The target is eukaryotic 60S ribosomal protein L23a, identified by orthology to the human protein.

Target sequence: MMELMLDCIKVRTSVHFYRPKTLKLARNPRYPRKSVPKRDKLDAYAIVKHPLTTESAMKKIEDTNTLVFIVDVHANKPQIKSAVKKLYNIDVQKVNTLVTPHHNKKAYVRLAPDYDALDVANKIGII

Starting antibody Fv, numbered sequentially along each chain: VH: EVQLVESGGGLVQPKGSLKLSCAASGFDFSSNIFNWVRQAPGKGLEWVARIYTTKKSIVTYYADSVKDRFTISRDDSQSMLYLQMNNLKTEDTAMYYCVRVLNGYWGQGTSVTVSS VL: DIQMTQSPASLSASVGETVTITCRASGNIHRALAWFQQKQGKSPQLLVYNARVLADGVPSRFSGSGSGTQYSLKINSLQPEDFGSYYCQHSYSSSWTFGGGTKLEIK

Structure prediction before any mutation:
Amino acid sequence: MMELMLDCIKVRTSVHFYRPKTLKLARNPRYPRKSVPKRDKLDAYAIVKHPLTTESAMKKIEDTNTLVFIVDVHANKPQIKSAVKKLYNIDVQKVNTLVTPHHNKKAYVRLAPDYDALDVANKIGII
Amino acid sequence: EVQLVESGGGLVQPKGSLKLSCAASGFDFSSNIFNWVRQAPGKGLEWVARIYTTKKSIVTYYADSVKDRFTISRDDSQSMLYLQMNNLKTEDTAMYYCVRVLNGYWGQGTSVTVSS
Amino acid sequence: DIQMTQSPASLSASVGETVTITCRASGNIHRALAWFQQKQGKSPQLLVYNARVLADGVPSRFSGSGSGTQYSLKINSLQPEDFGSYYCQHSYSSSWTFGGGTKLEIK
């Protein structure tokens, strides 16, 4: 008796019309919605242009276990992290980036603690 | 001003020993990677040995032609690089260069002649 | 160890010409390659590192290129002071071997 009376009293408390949940069915499209696979925007060699070997960059190797690269301006931190891992087979702890006034992007690639940045730099030939 | 000055070369008989020195100045010695490179008369360049220091250890590498005969070492307090050469052979006759790898600074070289 | 094959062994060219020197590695060196110039009676000087990056003070007529196992040094508009010997050196992994060298003579 009480439940039937509550069903008769519905009050709309919002101006917005919220979509009710519906049964989820597997998609079975009549034609493929994507006819051509998307090409990769940037590969690892396009992302990482070259190492930076200035005196300040070498200080970063010693002080903060960090390698410095010049990268594509359009590359984001996950892309840079993946590219460095693919190119050099090293674990990256953190990537910080800086866009310079000359429209270059510097990537400060901090290595995982079990890597020594100078040792890695030596083995991969960036110095 | 970066400077590398080699010394200690000379004439030595086969199976003899010689110690080369490289005095470095004008830069932070302890954070750099160094090579010894040699050049036989009228021949090309040959890498001999490499040294650098990590926080954990001193790391060294040697060319196969000199392994177990030559020892590269460094004294960071004096900014000195060394090459101890033992059991010398006539094919070790060359000009020996001290090299700072960063930006490719080379000394003038010291001459070693191994002849009976 | 990775071996470096440098060609040609010698090269003769006139001032104003463009020349190319090549190095082939026996395995992938991942752009870990440097080019050096050595003038008669002098110590070598760095021209290019990481295959493509000019060292400080090197004229822009020099350029490096390549990847994998194939690398080149190009000298545009050859000048009289470019006479000398040229060497490549790989720096990948645990050896730092040089190519055999190229002697560049100006006609």
């Amino acid at each position: 008796m009480m439940e039937l009376m509550l069903d008769c009293i519905k009050v709309r408390t919002s101006v917005h019309f919220y979509r009710p949940k519906t049964l989820k069915l597997a998609r079975n499209p009549r034609y493929p919605r994507k006819s051509v696979p998307k090409r990769d925007k940037l590969d690892a060699y396009a992302i990482v242009k070259h190492p930076l070997t200035t005196e300040s960059a070498m200080k970063k190797i010693e002080d903060t276990n960090t390698l410095v690269f010049i990268v594509d301006v359009h590359a984001n931190k996950p892309q840079i992290k993946s590219a460095v891992k693919k190119l050099y087979n090293i674990d990256v702890q953190k990537v910080n980036t800086l866009v310079t006034p000359h429209h270059n992007k510097k990537a400060y690639v901090r290595l995982a603690p079990d890597y020594d940045a100078l040792d890695v730099a030596n083995k991969i030939g960036i110095i | 001003e970066v400077q590398l000055v080699e010394s200690g070369g000379g004439l030595v008989q086969p199976k003899g020993s010689l110690k080369l020195s490289c005095a470095a100045s004008g830069f932070d010695f302890s954070s750099n990677i160094f090579n010894w490179v040699r050049q036989a008369p009228g021949k090309g360049l040959e890498w001999v040995a490499r040294i650098y220091t990590t926080k954990k250890s001193i790391v060294t590498y040697y060319a196969d032609s000199v392994k177990d005969r030559f020892t590269i070492s460094r004294d960071d307090s004096q900014s000195m690089l060394y090459l101890q050469m033992n059991n010398l052979k006539t094919e070790d006759t060359a000009m020996y260069y001290c090299v700072r790898v960063l930006n490719g600074y080379w000394g003038q070289g010291t001459s070693v002649t191994v002849s009976s | 160890d990775i071996q470096m094959t440098q060609s040609p062994a010698s090269l003769s060219a006139s001032v104003g010409e463009t020349v190319t020197i090549t190095c082939r590695a026996s395995g992938n060196i991942h752009r870990a390659l440097a080019w050096f110039q050595q003038k008669q009676g002098k110590s070598p000087q760095l021209l290019v590192y990481n295959a493509r990056v000019l060292a400080d003070g090197v004229p822009s007529r020099f350029s490096g290129s390549g990847s994998g196992t194939q690398y080149s040094l190009k000298i545009n508009s050859l000048q009289p002071e470019d006479f000398g010997s040229y060497y490549c050196q790989h720096s990948y992994s645990s050896s730092w071997t040089f190519g055999g060298g190229t002697k560049l003579e100006i006609k």

All structures and binding outcomes here are predictions from modelled interfaces, and none has been measured.

The first mutant is heavy-chain Tyr52Asp + Leu102Ile. Tyr52, in CDR-H2, lies against target Leu118, Asp119 and Asn122 and hydrogen-bonds to the latter two, while Leu102, in CDR-H3, rests on target Thr53 and Met58. The pair is predicted to weaken binding greatly, so the starting design remains the incumbent. No reliable complex emerges. Replacing an aromatic ring with a short carboxylate beside target Asp119 is a plausible cause, though the isoleucine may contribute.

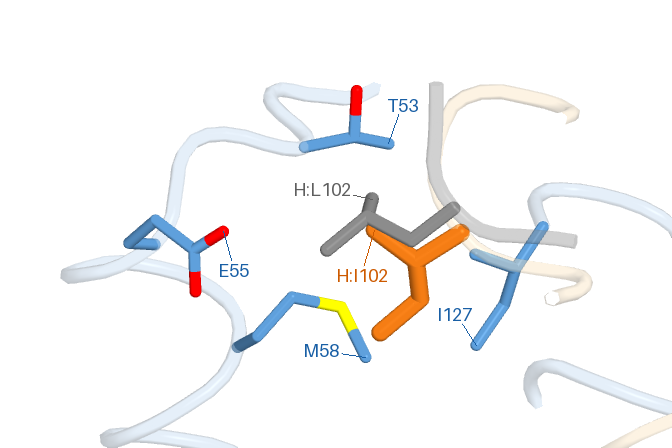
Heavy-chain Leu102Ile laid onto the incumbent's pose near target Thr53, Glu55, Met58 and Ile127, with the old side chain gray, the new one orange and target residues blue. Each close-up shows one of several predicted models, with close polar atoms joined by dashes; the description keeps to bonds found in a majority of the models.

Light-chain Ser91Ile + Tyr92Asn alters CDR-L3, where Ser91 hydrogen-bonds to the backbone of target Gly125 and Tyr92 covers target Ile124. This is predicted to weaken binding and is dropped. Ile91 touches Gly125 without a hydrogen bond, and Asn92 only grazes target Asn122. Light-chain Ser93 trades its backbone bond with target Lys123 for one to Asn122. Losing the ring over hydrophobic Ile124 may be part of the cost.

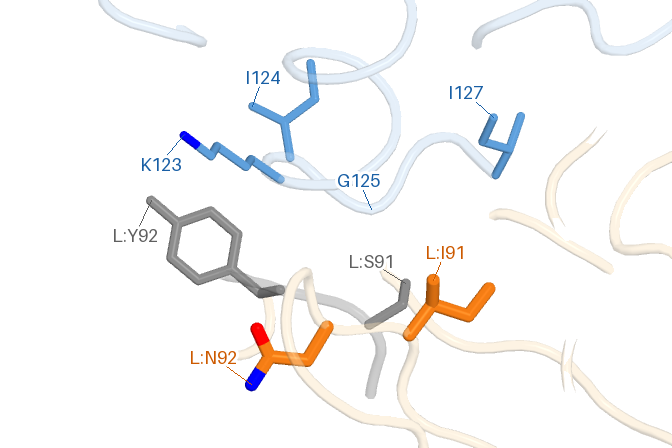
Light-chain Ser91Ile + Tyr92Asn beside target Lys123, Ile124, Gly125 and Ile127.

In CDR-H1, heavy-chain Ser31Pro + Ile33Thr replaces a serine that touches target Glu62 and an isoleucine set against target Leu118, Asn122 and Ile127. Predicted binding is essentially unchanged, and the incumbent stays. Pro31 still meets Glu62. Thr33 gives up the hydrophobic contacts but hydrogen-bonds to Asn122, which loses its bond to heavy-chain Tyr52. The gains and losses may roughly cancel.

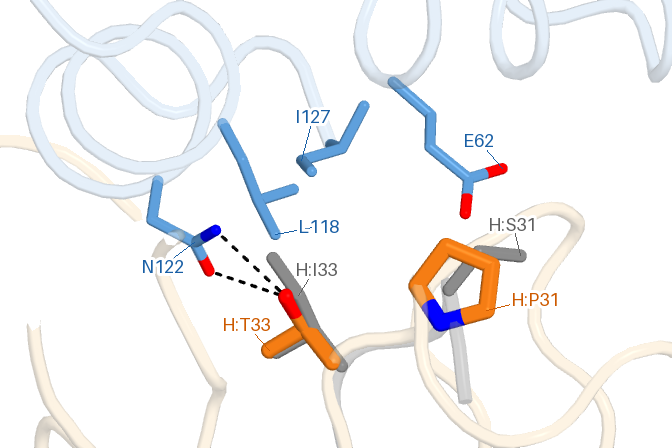
Heavy-chain Ser31Pro + Ile33Thr with target Glu62, Leu118, Asn122 and Ile127.

Heavy-chain Tyr52Phe + light-chain Tyr49Arg removes the hydroxyl facing target Asp119 and Asn122 and replaces a framework tyrosine that just brushes target Thr53. Together they are predicted to weaken binding, and neither is kept. Phe52 preserves the ring's packing but cannot make its hydrogen bonds. Arg49 bonds to Thr53 and the backbone of target Pro51. Since the arginine adds contacts, the missing hydroxyl is the likelier culprit.

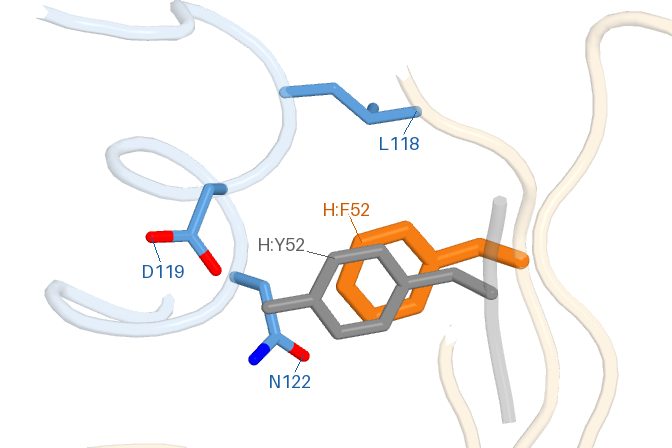
Heavy-chain Tyr52Phe against target Leu118, Asp119 and Asn122.

With heavy-chain Ile58Tyr + Asn103Gly, the residues replaced are a CDR-H2 isoleucine with no lasting target contact and a CDR-H3 asparagine at the edge of target Thr53. The mutant is predicted to weaken binding severely and is discarded. Tyr58 finds no steady partner, Gly103 makes a backbone hydrogen bond with target Ile127, and the antibody shifts. Heavy-chain Tyr52 loses its hold on target Asn122, and heavy-chain Ile33 leaves Ile127. Glycine's flexibility could allow this rearrangement, but the tyrosine cannot be excluded.

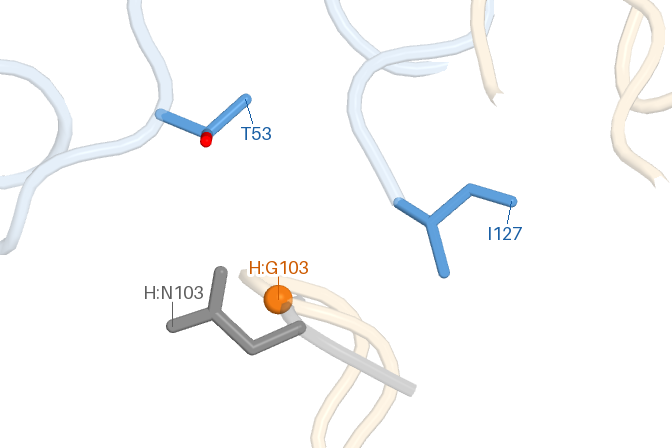
Heavy-chain Asn103Gly near target Thr53 and Ile127.

Next is heavy-chain Asp28Tyr + Thr53Tyr. Asp28, in CDR-H1, sits close to the like charge of target Glu62, and the CDR-H2 threonine skims target Leu118. The substitutions are predicted to weaken binding, so the incumbent holds. Tyr28 removes the charge pairing without gaining a steady contact, and Tyr53 still only skims Leu118. Farther away, light-chain Ser91 loses its bond to target Gly125 while light-chain Ser94 gains one to target Asn122. These contacts do not clearly explain the decline.

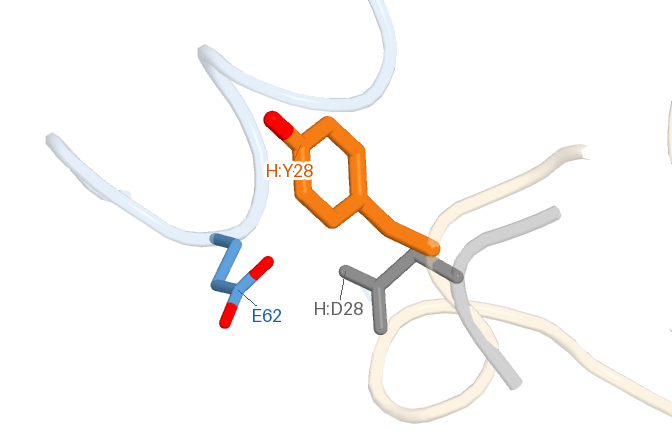
Heavy-chain Asp28Tyr near target Glu62.

Light-chain Asn50Tyr + Ser91Thr changes the CDR-L2 residue resting on target Pro51 and the serine bonded to target Gly125. The prediction is for about the same binding, and the mutant is not adopted. Tyr50 spreads across target His50, Pro51 and Ile126 and hydrogen-bonds to target Tyr88. Thr91 loses the Gly125 bond and makes only glancing contacts. A gain at one site may offset a loss at the other, or both may matter little.

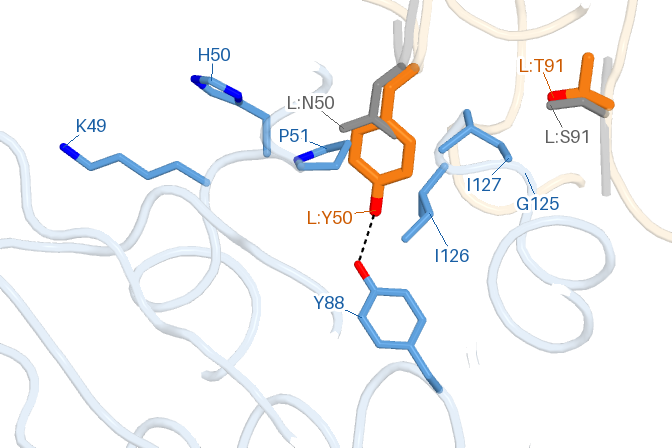
Light-chain Asn50Tyr + Ser91Thr among target His50, Pro51, Tyr88, Gly125 and Ile126.

Heavy-chain Val101, in CDR-H3, leans on target Ile127, and light-chain Arg31, in CDR-L1, lies against target Tyr45. Changing them as Val101Asn + Arg31Ile is predicted to weaken binding, leaving the incumbent in place. Asn101 keeps touching Ile127 and bonds to its backbone, but Ile31 leaves Tyr45 and hardly reaches target Lys49. The cost could come from putting a polar amide against a hydrophobic side chain, or from losing arginine's long reach to the aromatic ring.

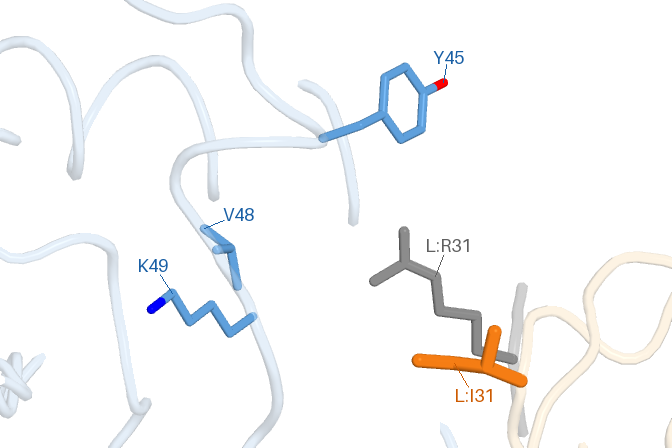
Light-chain Arg31Ile near target Tyr45, Val48 and Lys49.

Heavy-chain Arg50Gln + Tyr52Ala changes both CDR-H2 residues that hydrogen-bond to target Asn122. Arg50 also bonds to the backbone of target Ile127. This combination is predicted to weaken binding drastically and is rejected. The model finds no dependable binding arrangement. Alanine supplies neither the tyrosine's ring nor its hydroxyl, which could be explanation enough, so the result says little about Arg50 itself.

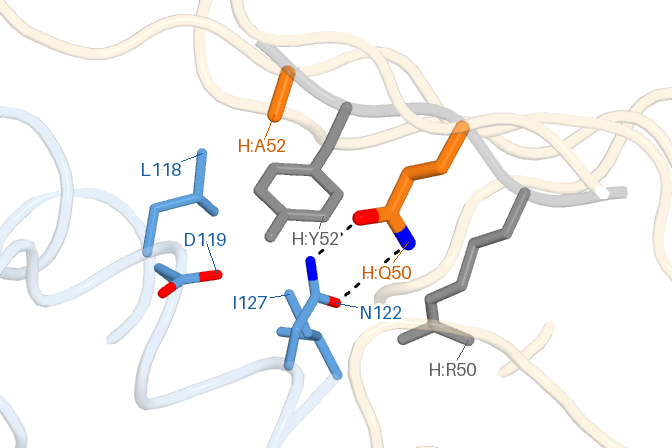
Heavy-chain Arg50Gln + Tyr52Ala with target Leu118, Asp119, Asn122 and Ile127.

Heavy-chain Tyr52Asn + Val59Ser swaps the same tyrosine for an amide and replaces a CDR-H2 valine that grazes target Asp119. The incumbent stays, as these changes are predicted to weaken binding sharply. No trustworthy pose is obtained. Asparagine can form hydrogen bonds, but it is probably too short to make the tyrosine's while also covering target Leu118.

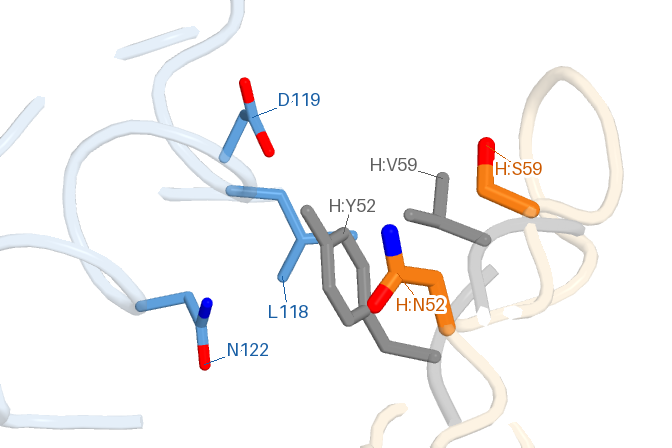
Heavy-chain Tyr52Asn + Val59Ser near target Leu118, Asp119 and Asn122.

In heavy-chain Tyr52Glu + Asn103Trp, an acid replaces the ring on the target's Leu118–Asn122 helix, and a bulky indole replaces the asparagine bordering target Thr53. The pair is predicted to weaken binding by a wide margin and is set aside. The placement of the antibody is uncertain. Glutamate has more reach than aspartate, but it lacks a flat packing surface and may repel target Asp119. Tryptophan could add crowding.

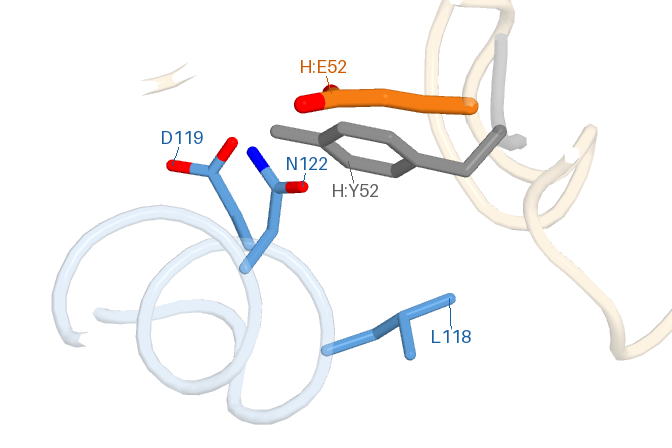
Heavy-chain Tyr52Glu laid onto the incumbent's pose beside target Leu118, Asp119 and Asn122.

Light-chain Tyr49Arg + Ser93Asp changes the framework tyrosine that brushes target Thr53 and the CDR-L3 serine whose backbone pairs with target Lys123. This mutant is predicted to strengthen binding and becomes the incumbent, carrying both changes forward. Arg49 lies against Thr53 and hydrogen-bonds to it and to the backbone of target Pro51, a good use of a long, flexible donor. Asp93 keeps the backbone pairing. Its charge may suit the nearby lysine, although no salt bridge appears. The visible gains belong to Arg49, but neither change is tested alone. The result also supports blaming heavy-chain Tyr52Phe for the earlier mutant containing this arginine.

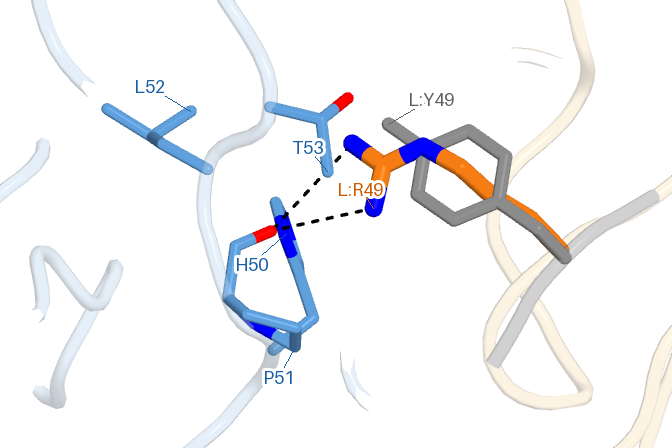
Light-chain Tyr49Arg beside target His50, Pro51, Leu52 and Thr53.

On this background comes heavy-chain Tyr52Thr + Asn103Leu. Tyr52 still holds target Leu118, Asp119 and Asn122, and Asn103 now hydrogen-bonds to target Thr53. Replacing them is predicted to weaken binding greatly, and the incumbent is retained. There is no credible complex to inspect. Threonine's hydroxyl presumably sits too near the backbone to stand in for tyrosine's, and leucine's side chain cannot hydrogen-bond.

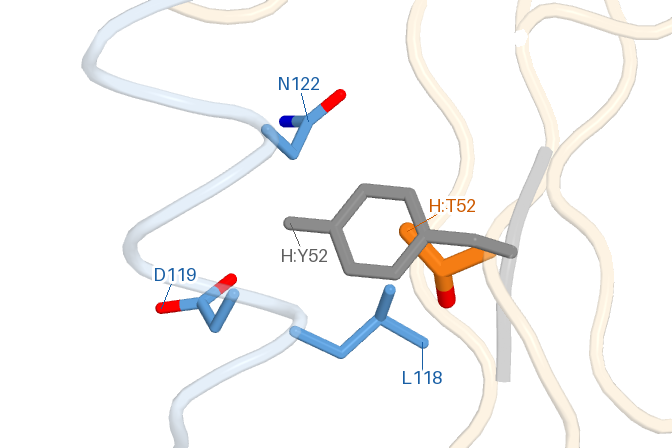
Heavy-chain Tyr52Thr laid onto the incumbent's pose near target Leu118, Asp119 and Asn122.

Heavy-chain Ser31Gly + light-chain Ser91Asp replaces one serine now in faint contact with target Glu62 and Leu118 and another hydrogen-bonded to target Gly125. Predicted binding hardly moves, so neither change is taken up. Gly31 remains peripheral, and Asp91 touches Gly125 without bonding to it. New hydrogen bonds, from heavy-chain Asn103 to the backbone of target Thr53 and from light-chain His30 to target Tyr45, may compensate. As with threonine at light-chain 91, the Gly125 bond appears dispensable.

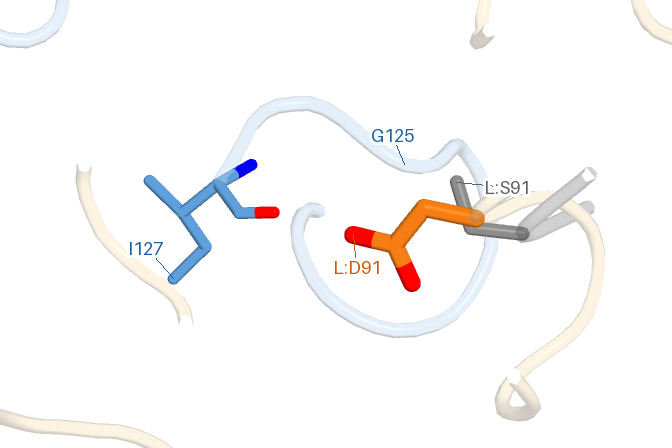
Light-chain Ser91Asp next to target Gly125 and Ile127.

Heavy-chain Thr54Phe + light-chain Tyr92Phe involves a CDR-H2 threonine resting on target Asp116 and the tyrosine over target Ile124. The two are predicted to weaken binding severely and are not kept. No convincing pose results. A large hydrophobic ring may fit poorly against Asp116, but the lost light-chain hydroxyl could also matter.

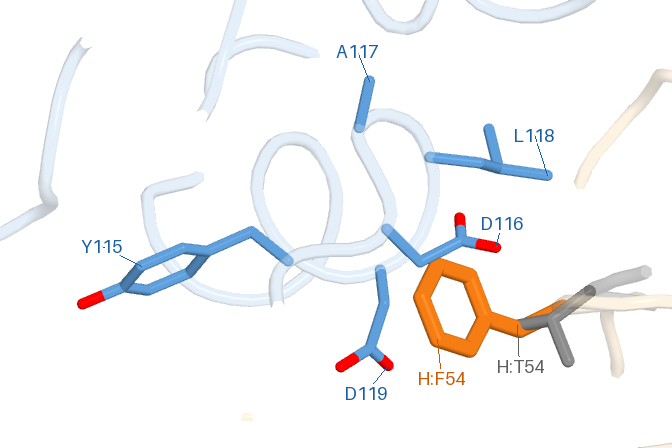
Heavy-chain Thr54Phe laid onto the incumbent's pose along target Tyr115 to Asp119.

Heavy-chain Arg50Ser + Leu102Phe shortens the arginine bonded to target Asn122 and enlarges the leucine touching target Thr53, Met58 and Ile127. The mutant is predicted to strengthen binding and takes over as the incumbent. Ser50 has no steady target contact, while Phe102 settles among target Met58, Ile61, Leu118, Ala121 and Ile126. Light-chain Arg49 leaves Thr53 and bonds to the backbone of Ile127, and heavy-chain Asn103 adds a bond to the backbone of Thr53. Fuller occupation of a hydrophobic pocket is the likely benefit, though removing the arginine may also help the loops settle.

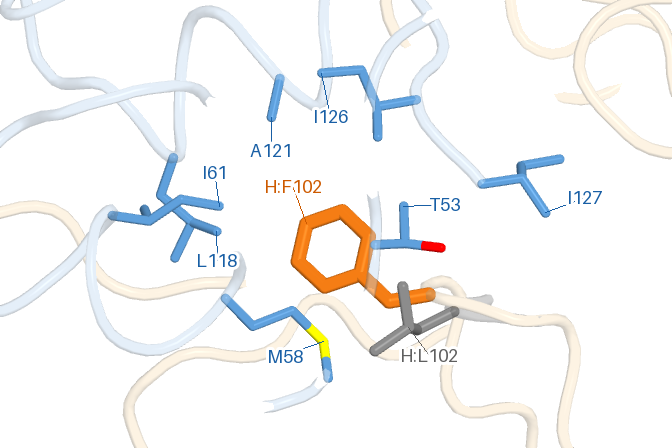
Heavy-chain Leu102Phe among target Met58, Ile61, Leu118, Ala121 and Ile126.

That mutant is the best design overall. It carries heavy-chain Arg50Ser + Leu102Phe and light-chain Tyr49Arg + Ser93Asp, has a confidently modelled interface, and is predicted to bind far more strongly than the starting antibody.

Final sequence: VH: EVQLVESGGGLVQPKGSLKLSCAASGFDFSSNIFNWVRQAPGKGLEWVASIYTTKKSIVTYYADSVKDRFTISRDDSQSMLYLQMNNLKTEDTAMYYCVRVFNGYWGQGTSVTVSS VL: DIQMTQSPASLSASVGETVTITCRASGNIHRALAWFQQKQGKSPQLLVRNARVLADGVPSRFSGSGSGTQYSLKINSLQPEDFGSYYCQHSYDSSWTFGGGTKLEIK

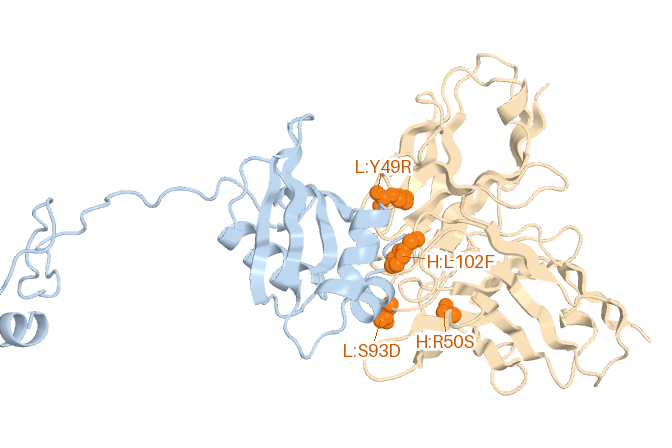
The whole final complex, with the target pale blue, the antibody pale orange and side chains that differ from the start as orange spheres.

Above all, the predictions favor tyrosine at heavy-chain 52, with its ring on target Leu118, Asp119 and Asn122 and its hydroxyl available for hydrogen bonds. Every mutant replacing it fares worse, and the non-aromatic ones far worse, although each carries a second change. They also favor phenylalanine at heavy-chain 102, in the pocket formed by target Met58, Ile61, Leu118, Ala121 and Ile126, alongside a small serine at heavy-chain 50.

Around that core, the favored design offers polar partners to the target's exposed backbone: light-chain Arg49 for Pro51 and Ile127, heavy-chain Asn103 for Thr53, and the backbone of light-chain Asp93 for Lys123. It also keeps heavy-chain Val101 on target Ile127, light-chain Tyr92 on target Ile124, and the untested salt bridge from heavy-chain Arg100 to target Glu55.

Heavy-chain 31 and 33 and light-chain 50 and 91 tolerate some substitutions without predicted gain. On the evidence of paired changes, the predictions argue against small or acidic residues at heavy-chain 52, replacing heavy-chain Asn103, and adding aromatic bulk at heavy-chain 53, 54 or 58, where no ring is seen to gain a useful contact.